Nanobody edits against prophage pi2 protein 38

The target was prophage pi2 protein 38 from Lactobacillales.

Target sequence: MNISELRETLGTLDIPVRYRAFNVGEVPGLPYLLYYTTDNQGTLKADNHNYAKVYNLTLELYSEEKDLELEEKLEALLDMNNIEYDTFESYLDTESMYEVAYDITI

Starting nanobody, numbered sequentially along the chain: QVQLQESGGGLVQPGGSLRLSCAASGRLSDIYGMSWFRQAPGKEREFVATALYSGDERFYADSVQGRFTVSRDNAKNTVYLQMNSLKPEDTAVYYCAIKQRESSYGTQTYWGQGTQVTVSS

Modelled complex:
């Protein structure tokens, strides 16, 4: 799966989705999802020196209240695409919202 | 802390049906997803179906859509996979998985030992 296919898949959550950040003045209401490459790109080489690009990404799900149903739906989309993930949750006091981050490799 | 026991696998002819079961025991959270994955020889493990705990949503891999039905019995902590119109390409070890959030550390996945499904004439 490439990054463009990932974006299309994440769009099926029916929430705003954007690469890295929303434009100034265009930040949507919660919930929304950001995704971006983490610059920890791995490179796979085959025996004939062929080169496969591997993307390390972070997905960040933001919500005003803890939304376990939305998290289950996102995780199901990752499962359906055979994407493994590690998660970490934070509460952002200054913004009064939850962040659930998903570290993935595609 | 979570234990999964699959059953119902076997040898079946093309076009046949099987029903897999997976019973979960141990420390289950209040909300958990129950899923099926499979792994054919020489291939990576792939998603088959999931039954979300929240709501009545079910998701399927494209390769099994319309032929397989996932269901769950929450009173028994058991997930089922009804497999109809089986094809040789469905031959694999089928794994049950439970996905649940444990504290603020994130989602944990627990796997069963697998049950073999073989579809051949």
């Amino acid at each position: 799966m490439n990054i463009s296919e990932l974006r299309e898949t994440l769009g099926t959550l029916d929430i705003p989705v954007r690469y890295r950040a929303f434009n100034v003045g265009e930040v949507p209401g919660l919930p929304y999802l950001l995704y971006y490459t983490t610059d920890n790109q791995g490179t796979l080489k085959a025996d004939n020196h062929n080169y496969a690009k591997v993307y390390n990404l972070t997905l960040e799900l933001y919500s005003e209240e803890k939304d376990l149903e939305l998290e289950e739906k996102l995780e199901a989309l990752l499962d359906m695409n055979n994407i493994e993930y590690d998660t970490f949750e934070s509460y952002l006091d200054t913004e009064s919202m939850y962040e659930v981050a998903y570290d993935i490799t595609i | 802390q979570v234990q999964l026991q699959e059953s119902g696998g076997g040898l079946v002819q093309p076009g046949g049906s099987l029903r897999l079961s997976c019973a979960a025991s141990g420390r289950l959270s209040d909300i958990y997803g129950m899923s099926w994955f499979r792994q054919a020889p020489g291939k990576e493990r792939e998603f088959v179906a999931t039954a979300l705990y929240s709501g009545d949503e079910r998701f399927y891999a494209d390769s099994v859509q319309g032929r397989f039905t996932v269901s769950r019995d929450n009173a028994k902590n058991t997930v089922y996979l009804q497999m109809n119109s089986l094809k040789p390409e469905d031959t694999a070890v089928y794994y049950c998985a439970i996905k649940q959030r444990e504290s603020s550390y994130g989602t944990q996945t627990y796997w069963g030992q697998g049950t073999q499904v073989t579809v051949s004439s």

All structures and effects on binding described here were computational predictions, not measurements.

1. The first variant carried Tyr53Lys + Ser54Tyr + Thr107Trp. In the starting nanobody, CDR2 residues Tyr53 and Ser54 hydrogen-bonded to target Glu72, with Ser54 also touching Glu69, while Thr107 in CDR3 bonded to target Glu75 and Thr87. The variant was predicted to bind worse, so the starting design remained the current lead. Backbone bonds to target Glu72 survived, but the serine's side-chain bond and both threonine bonds disappeared, and the two new rings leaned on target Leu68. Trading polar bonds for bulk probably hurt, although no single edit could be blamed.

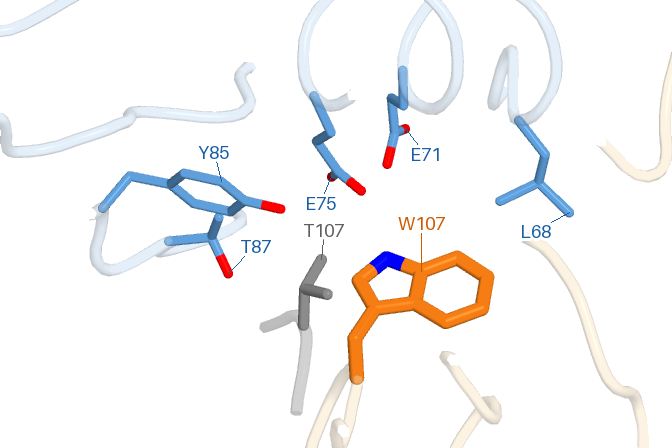
Thr107Trp near target Leu68, Glu75 and Thr87, with the old side chain gray, the new one orange and target residues blue. Throughout, dashed lines are the polar contacts of just the one model drawn; the description keeps to bonds found in a majority of the models.

2. Gly106Lys added a long, charged side chain at a CDR3 position that only grazed target Thr87. Predicted affinity fell. The lysine found no real partner, and although its neighbors gained contacts along the target strand from Thr87 to Glu89, binder Thr107 lost its bond to target Glu75 and framework Phe37 left target Asp79. The gains on the strand may not have repaid the losses on the helix.

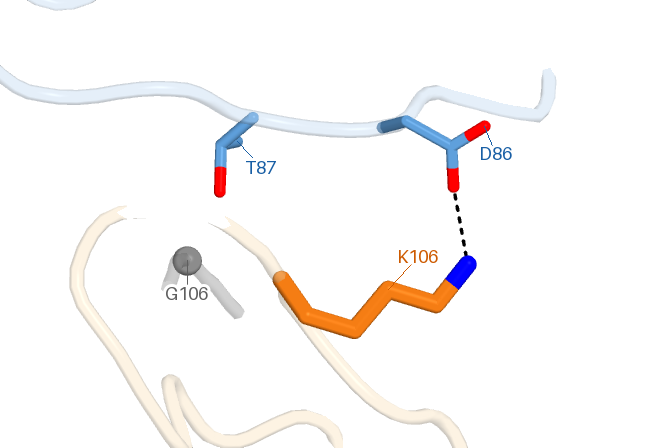
Gly106Lys beside target Asp86 and Thr87.

3. Arg101Ser + Thr107Val changed two CDR3 residues. Arg101 had formed salt bridges with target Glu71 and Glu75 while lying near the like-charged Lys66, and Thr107 had also bonded to Glu75. This variant ranked far lower than the current lead and could not be placed reliably on the target. Serine has no charge, and valine has threonine's shape without its hydroxyl, so the pair plausibly removed two holds on the same acidic patch.

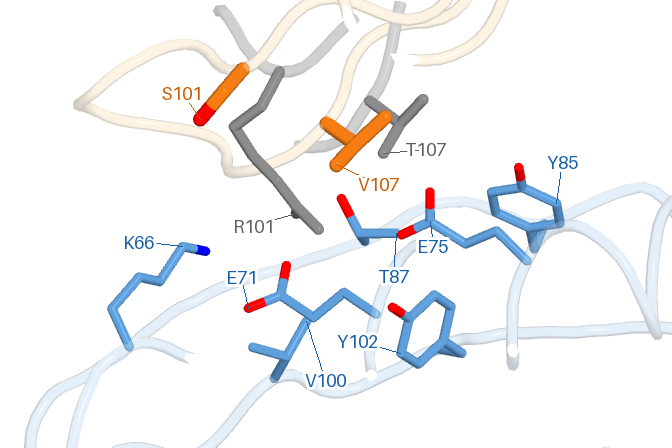
Arg101Ser + Thr107Val with target Lys66, Glu71, Glu75 and Thr87.

4. Lys99Arg + Thr107Phe replaced the CDR3 lysine that paired with target Asp79 and the threonine that bonded to target Glu75 and Thr87. The combination was computed to be highly unfavorable. No dependable complex emerged, so contacts could not explain the result. Phenylalanine lacks a hydroxyl and arginine carries its charge on a larger group, and either difference could have mattered.

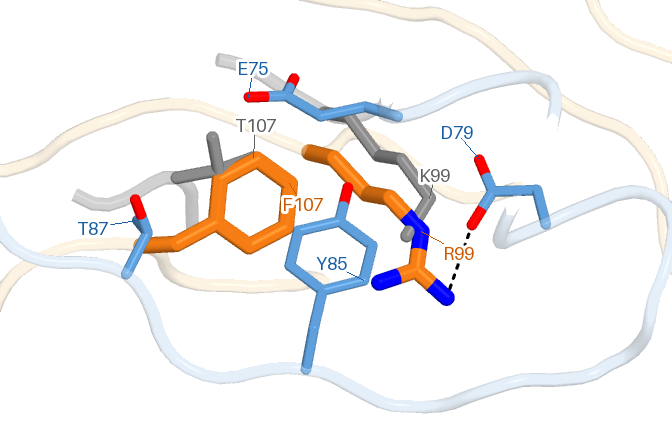
Lys99Arg + Thr107Phe with target Glu75, Asp79, Tyr85 and Thr87.

5. Next came Phe59Tyr + Arg101Tyr + Tyr105Lys. Phe59 in CDR2 had rested on target Ala76 and Met80, Arg101 had bridged target Glu71 and Glu75 close to Lys66, and Tyr105 in CDR3 had only brushed target Thr87. The variant was predicted to bind better and became the current lead. Tyr59 kept the same partners and Lys105 stayed peripheral, whereas Tyr101 lay against target Lys66, Leu68 and Glu89 and hydrogen-bonded to Glu89. New packing and relief of charge repulsion may have outweighed the lost salt bridges, but this variant alone did not separate the edits.

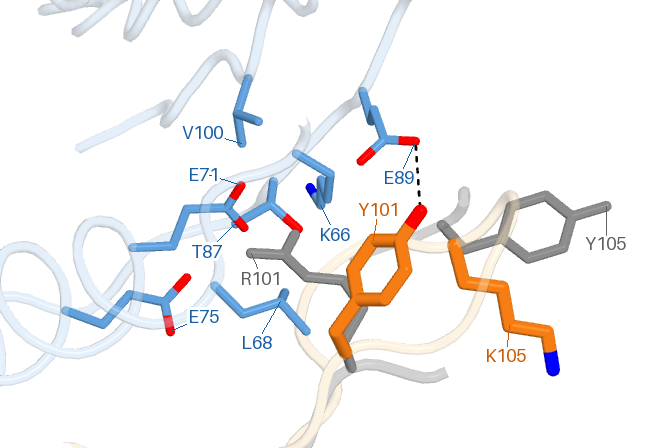
Arg101Tyr + Tyr105Lys among target Lys66, Leu68, Thr87 and Glu89.

6. Leu52Val shortened a CDR2 side chain that sat against Glu72 and Ala76 of the target helix. Predicted affinity fell sharply. Val52 reached only Glu72, and binder Lys99 lost its packing against target Asp79, although Tyr32 in CDR1 gained contacts. Valine branches right next to the backbone, which may have changed how the loop sat, but the contacts did not explain so large a drop.

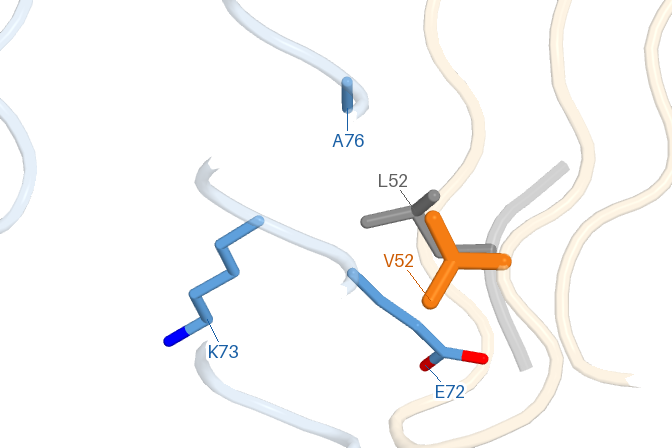
Leu52Val facing target Glu72, Lys73 and Ala76.

7. Tyr53Leu + Tyr59Phe + Thr107Ile removed three hydroxyls. Tyr53 had made a backbone bond with target Glu72, Tyr59 had covered target Ala76 and Met80, and Thr107 had bonded to target Glu75 and Thr87. The set was predicted to be harmful. Leu53 kept the backbone bond, Phe59 touched only Met80, and Ile107 lay against Glu75 with neither hydrogen bond. Leaving that carboxylate beside a nonpolar group was one likely cost, and the reduced packing at position 59 another.

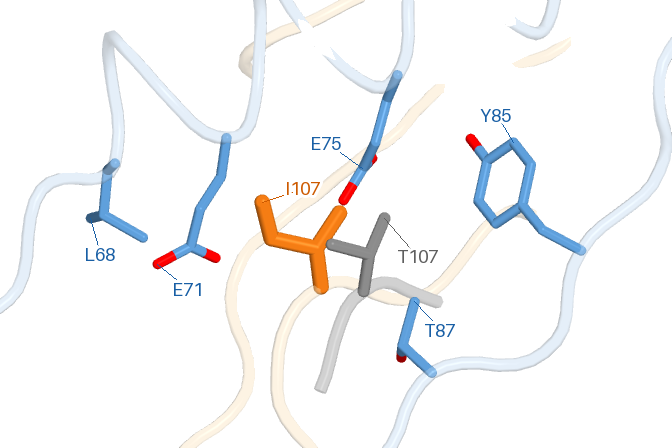
Thr107Ile near target Glu75, Tyr85 and Thr87.

8. Lys99Tyr replaced a residue that lay against target Asp79, formed a salt bridge with it and hydrogen-bonded to target Tyr85. The variant was predicted to bind far worse, and its position on the target was uncertain. As a single edit, it pointed to Lys99 as an anchor, probably because a rigid, neutral ring could not replace a flexible amine beside an aspartate.

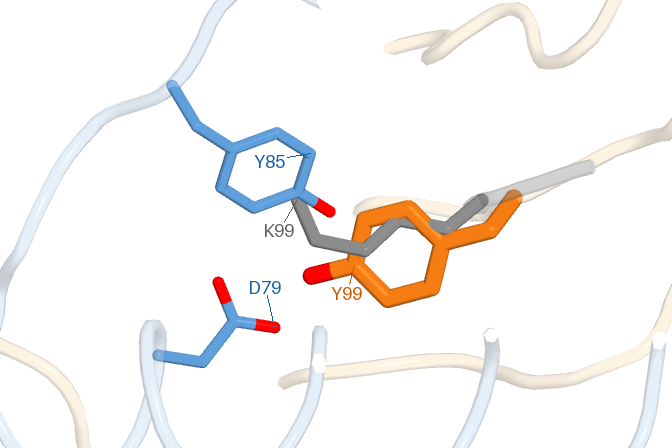
Lys99Tyr near target Asp79 and Tyr85, with the variant laid onto the earlier design's pose.

9. Tyr101Met + Thr107Gln put flexible side chains into CDR3. Tyr101 had contacted target Lys66, Leu68 and Glu89, and Thr107 had linked target Glu75 and Thr87. The pair ranked much lower. Met101 retained only Lys66, and Gln107 bonded to Glu75 but no longer to Thr87. Both positions thus let go of the target strand, a loss that a new salt bridge from framework Arg45 to target Glu84 apparently could not offset.

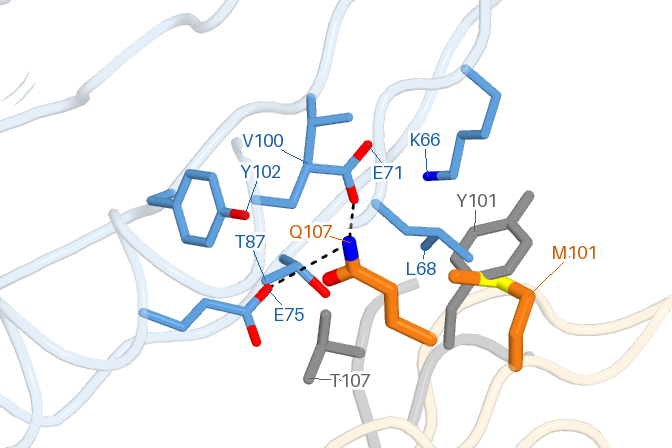
Tyr101Met + Thr107Gln with target Lys66, Leu68, Glu75 and Thr87.

10. Tyr53Ser + Ser54Tyr + Tyr59His altered CDR2, where Tyr53 and Ser54 had bonded to target Glu72 and Tyr59 had covered target Ala76 and Met80. The edits were computed to be strongly unfavorable, and no trustworthy binding geometry was found. Crowding at position 54 and a smaller, more polar ring over the nonpolar patch were both possible causes.

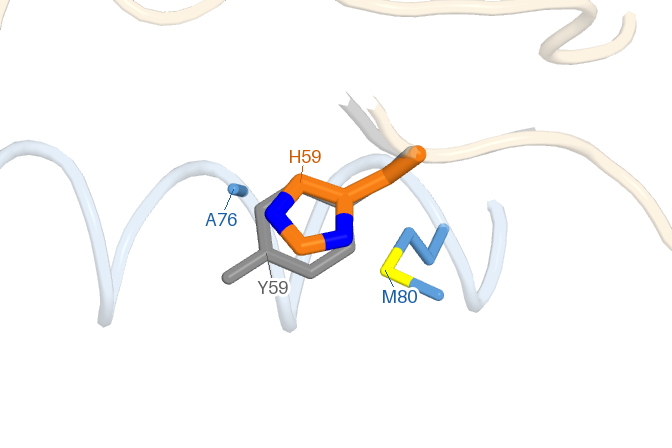
Tyr59His near target Ala76 and Met80, with the variant laid onto the earlier design's pose.

11. Ser54Gly removed the side chain of a residue that touched target Glu69 and held target Glu72 through both backbone and side-chain hydrogen bonds. This variant ranked lower. Gly54 made no lasting contact with the target, which suggested that the small hydroxyl helped hold this part of CDR2 on the glutamate. Glycine's extra flexibility may also have contributed.

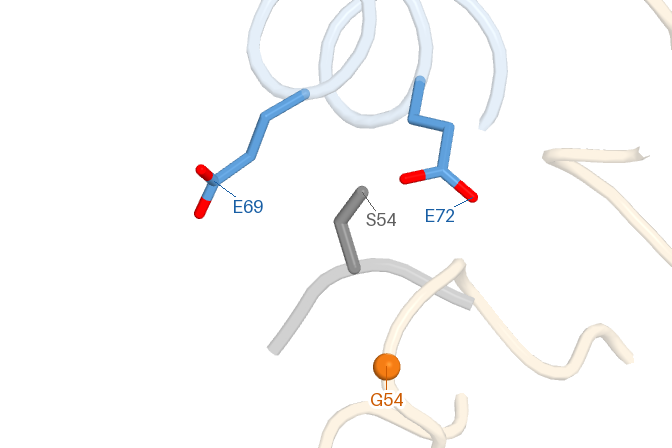
Ser54Gly beside target Glu69 and Glu72.

12. Leu52Ala cut the leucine lying on target Glu72 and Ala76 down to a methyl group. Predicted affinity rose, and this variant became the current lead. Ala52 touched only Glu72, and binder Phe37 and Lys99 lost packing against target Asp79, but CDR3 residues Ser104 and Lys105 gained backbone hydrogen bonds to target Glu89 and Thr87, respectively. Valine had also given up Ala76, so that contact could not explain the opposite outcomes. The small, unbranched alanine perhaps let the nanobody settle with CDR3 against the strand.

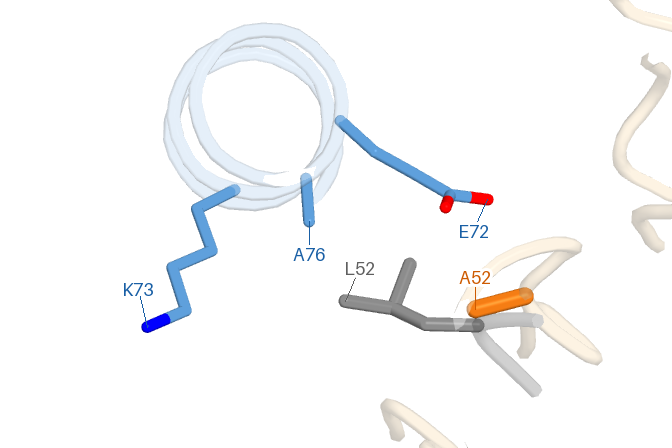
Leu52Ala facing target Glu72, Lys73 and Ala76.

13. Ile31Phe enlarged a CDR1 residue that leaned on target Leu68. The edit was predicted to be harmful. The ring met the same leucine and gained no other partner, while binder Ser104 lost its bonds to target Glu89. Added bulk in CDR1 may have nudged CDR3 away from the strand.

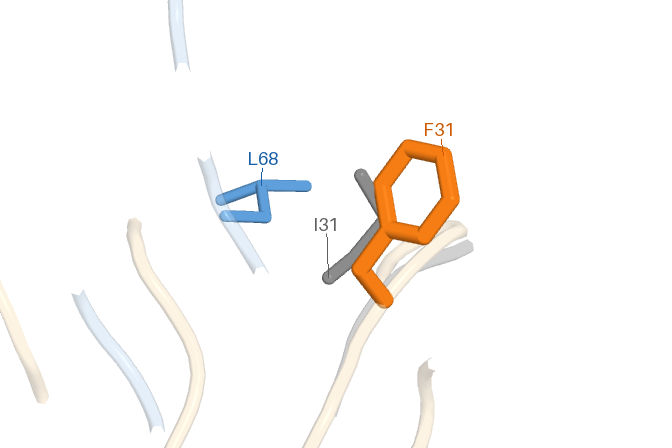
Ile31Phe next to target Leu68.

14. Tyr101Trp enlarged the ring that lay among target Lys66, Leu68 and Glu89 and hydrogen-bonded to Glu89. Predicted affinity fell steeply, and the complex could not be modelled with confidence. The indole was possibly too wide for the site, and it could not offer a hydrogen bond from the same place as the tyrosine hydroxyl.

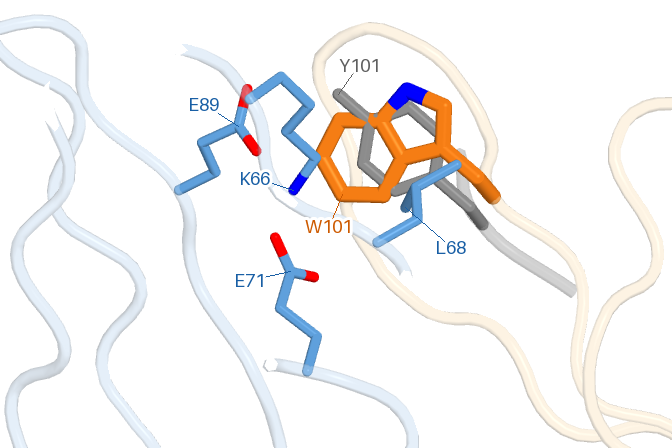
Tyr101Trp among target Lys66, Leu68, Glu71 and Glu89.

15. Tyr101Arg restored the starting residue in place of the tyrosine that contacted target Lys66, Leu68 and Glu89. The reversion was predicted to bind worse than the current lead. Arg101 formed salt bridges with target Glu71, Glu75 and Glu89, but again came close to the positive Lys66, and binder Ser104 lost its bonds to Glu89. Repulsion and the disturbed backbone pairing seemed to cost more than the salt bridges earned, which supported a role for Arg101Tyr in variant 5.

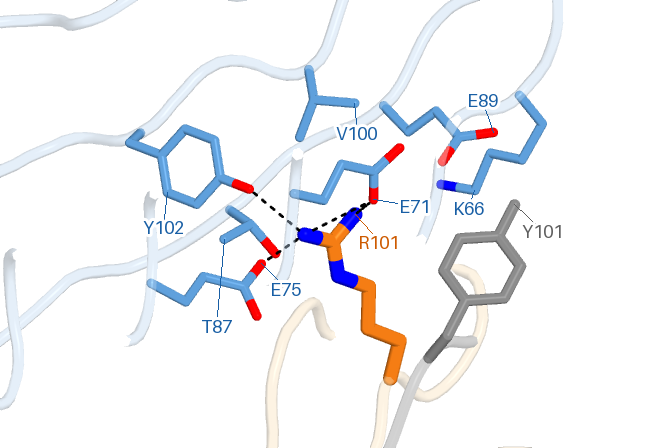
Tyr101Arg among target Lys66, Glu71, Glu75 and Glu89.

16. Tyr59Phe + Thr107Val took the hydroxyls from the ring over target Ala76 and Met80 and from the threonine that contacted target Glu75, Tyr85 and Thr87. The variant ranked far lower and yielded no reliable arrangement on the target. Shape had hardly changed, so at least one hydroxyl probably mattered. That of Thr107 was the likelier candidate given its bond to Glu75, although it was never removed alone.

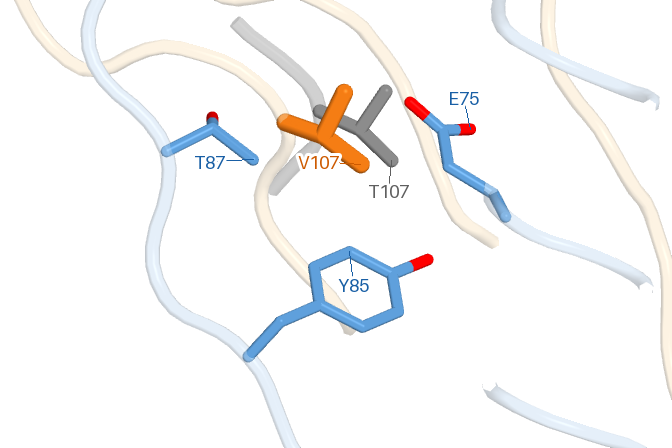
Thr107Val near target Glu75, Tyr85 and Thr87.

17. Gly33Thr + Tyr59Trp + Tyr101Phe involved all three CDRs. Gly33 had scarcely reached target Glu72, Tyr59 had covered target Ala76 and Met80, and Tyr101 had bonded to target Glu89. Together the edits were predicted to be very harmful. Thr33 gained a bond to Glu72 and Trp59 extended to target Lys73, while Phe101 kept the ring's packing without its hydrogen bond. Binder Ser104 and Lys105 also lost their bonds to the target strand, so added helix contacts may have come at the strand's expense.

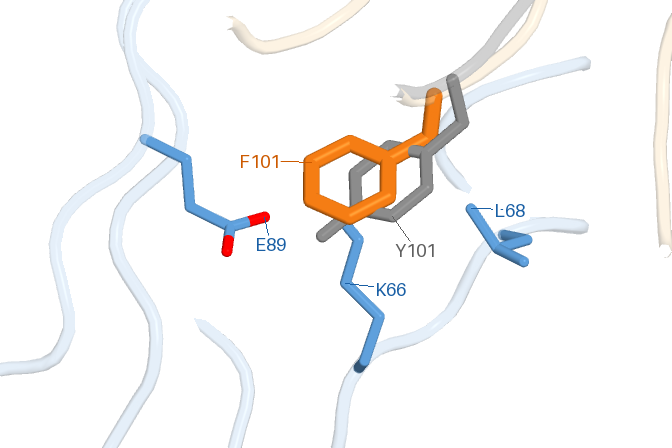
Tyr101Phe among target Lys66, Leu68 and Glu89.

18. Tyr53Arg + Tyr101Lys introduced two positive charges. Tyr53 had rested on target Glu72 and made a backbone bond with it, and Tyr101 had contacted target Lys66, Leu68 and Glu89. The pair ranked higher and was carried forward as the current lead. Arg53 kept the backbone bond without forming a salt bridge, and binder Tyr32 and Gly33 gained contacts with the target helix. Lys101 lay on Leu68 and paired with target Glu71 and Glu75. Unlike arginine at that position, it avoided a close approach to Lys66, and binder Ser104 kept its backbone pairing with Glu89, though it lost another bond there. Better charge matching with the acidic helix was a plausible reason, but neither edit was tested alone.

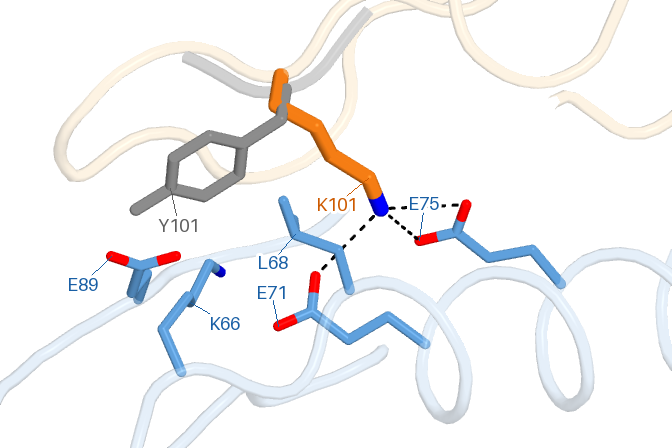
Tyr101Lys among target Lys66, Leu68, Glu71, Glu75 and Glu89.

19. Ala52Ile + Ser54Asn enlarged two CDR2 residues. Ala52 by now only skimmed target Glu72, while Ser54 bonded to it and touched target Glu69. The change was computed to be unfavorable. Ile52 pressed against Glu72 and binder Arg53 gained a salt bridge to Glu69, but Asn54 had no stable partner and binder Tyr32 and Gly33 lost their helix contacts. The larger residues probably disrupted the hydrogen bonds around Glu72.

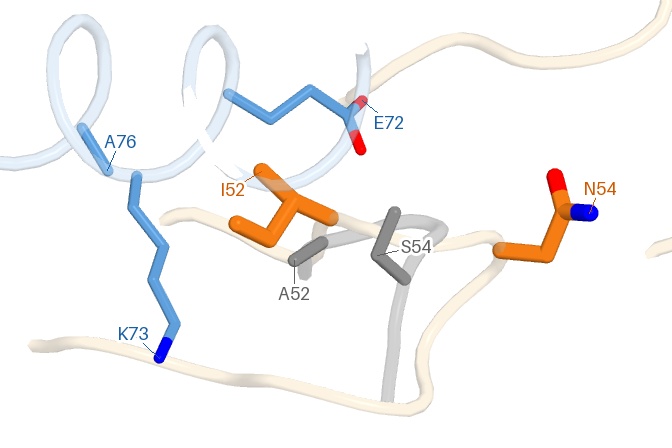
Ala52Ile + Ser54Asn near target Glu72, Lys73 and Ala76, with the old binder laid onto the new pose.

The best design overall was variant 18, which was predicted to bind far better than the starting nanobody. It differed from the start by Leu52Ala + Tyr53Arg + Phe59Tyr + Arg101Lys + Tyr105Lys.

Final sequence: QVQLQESGGGLVQPGGSLRLSCAASGRLSDIYGMSWFRQAPGKEREFVATAARSGDERYYADSVQGRFTVSRDNAKNTVYLQMNSLKPEDTAVYYCAIKQKESSKGTQTYWGQGTQVTVSS

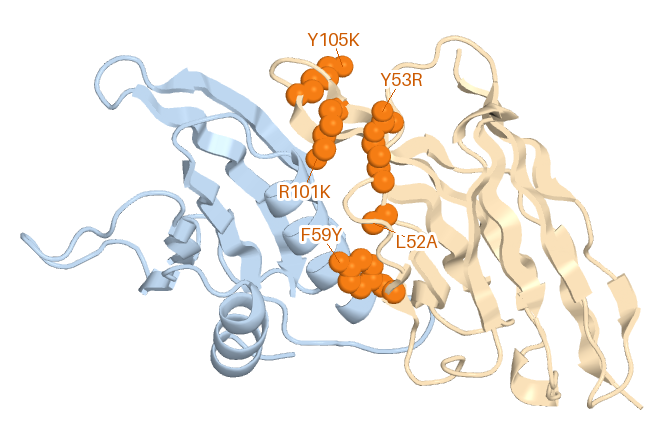
The whole final complex, with the target pale blue, the binder pale orange and side chains that differ from the start as orange spheres.

The predictions favored a binder that satisfied the target's acidic helix while pairing with the neighboring strand. On the helix, this meant lysine at binder position 99 for target Asp79, and small hydroxyl side chains at 54 and 107 for target Glu72 and Glu75. At 101, tyrosine ranked above arginine and tryptophan, and lysine, paired with target Glu71 and Glu75, ranked higher still when accompanied by Arg53. Binder Phe37, Phe47 and Tyr59 supplied aromatic packing over target Ala76, Asp79 and Met80, while Tyr32 covered target Leu68 and Glu72. On the strand, binder positions 104, 105 and 107 made backbone hydrogen bonds to target Thr87 and Glu89, an arrangement that alanine at 52 appeared to assist.

The predictions argued against branched side chains at 52, larger rings at 31 or 101, lysine at 106, and replacing Ser54, Lys99 or Thr107, although the evidence for Thr107 came only from combined edits. Extra contacts were no guarantee of higher predicted affinity, especially when they displaced these hydrogen bonds.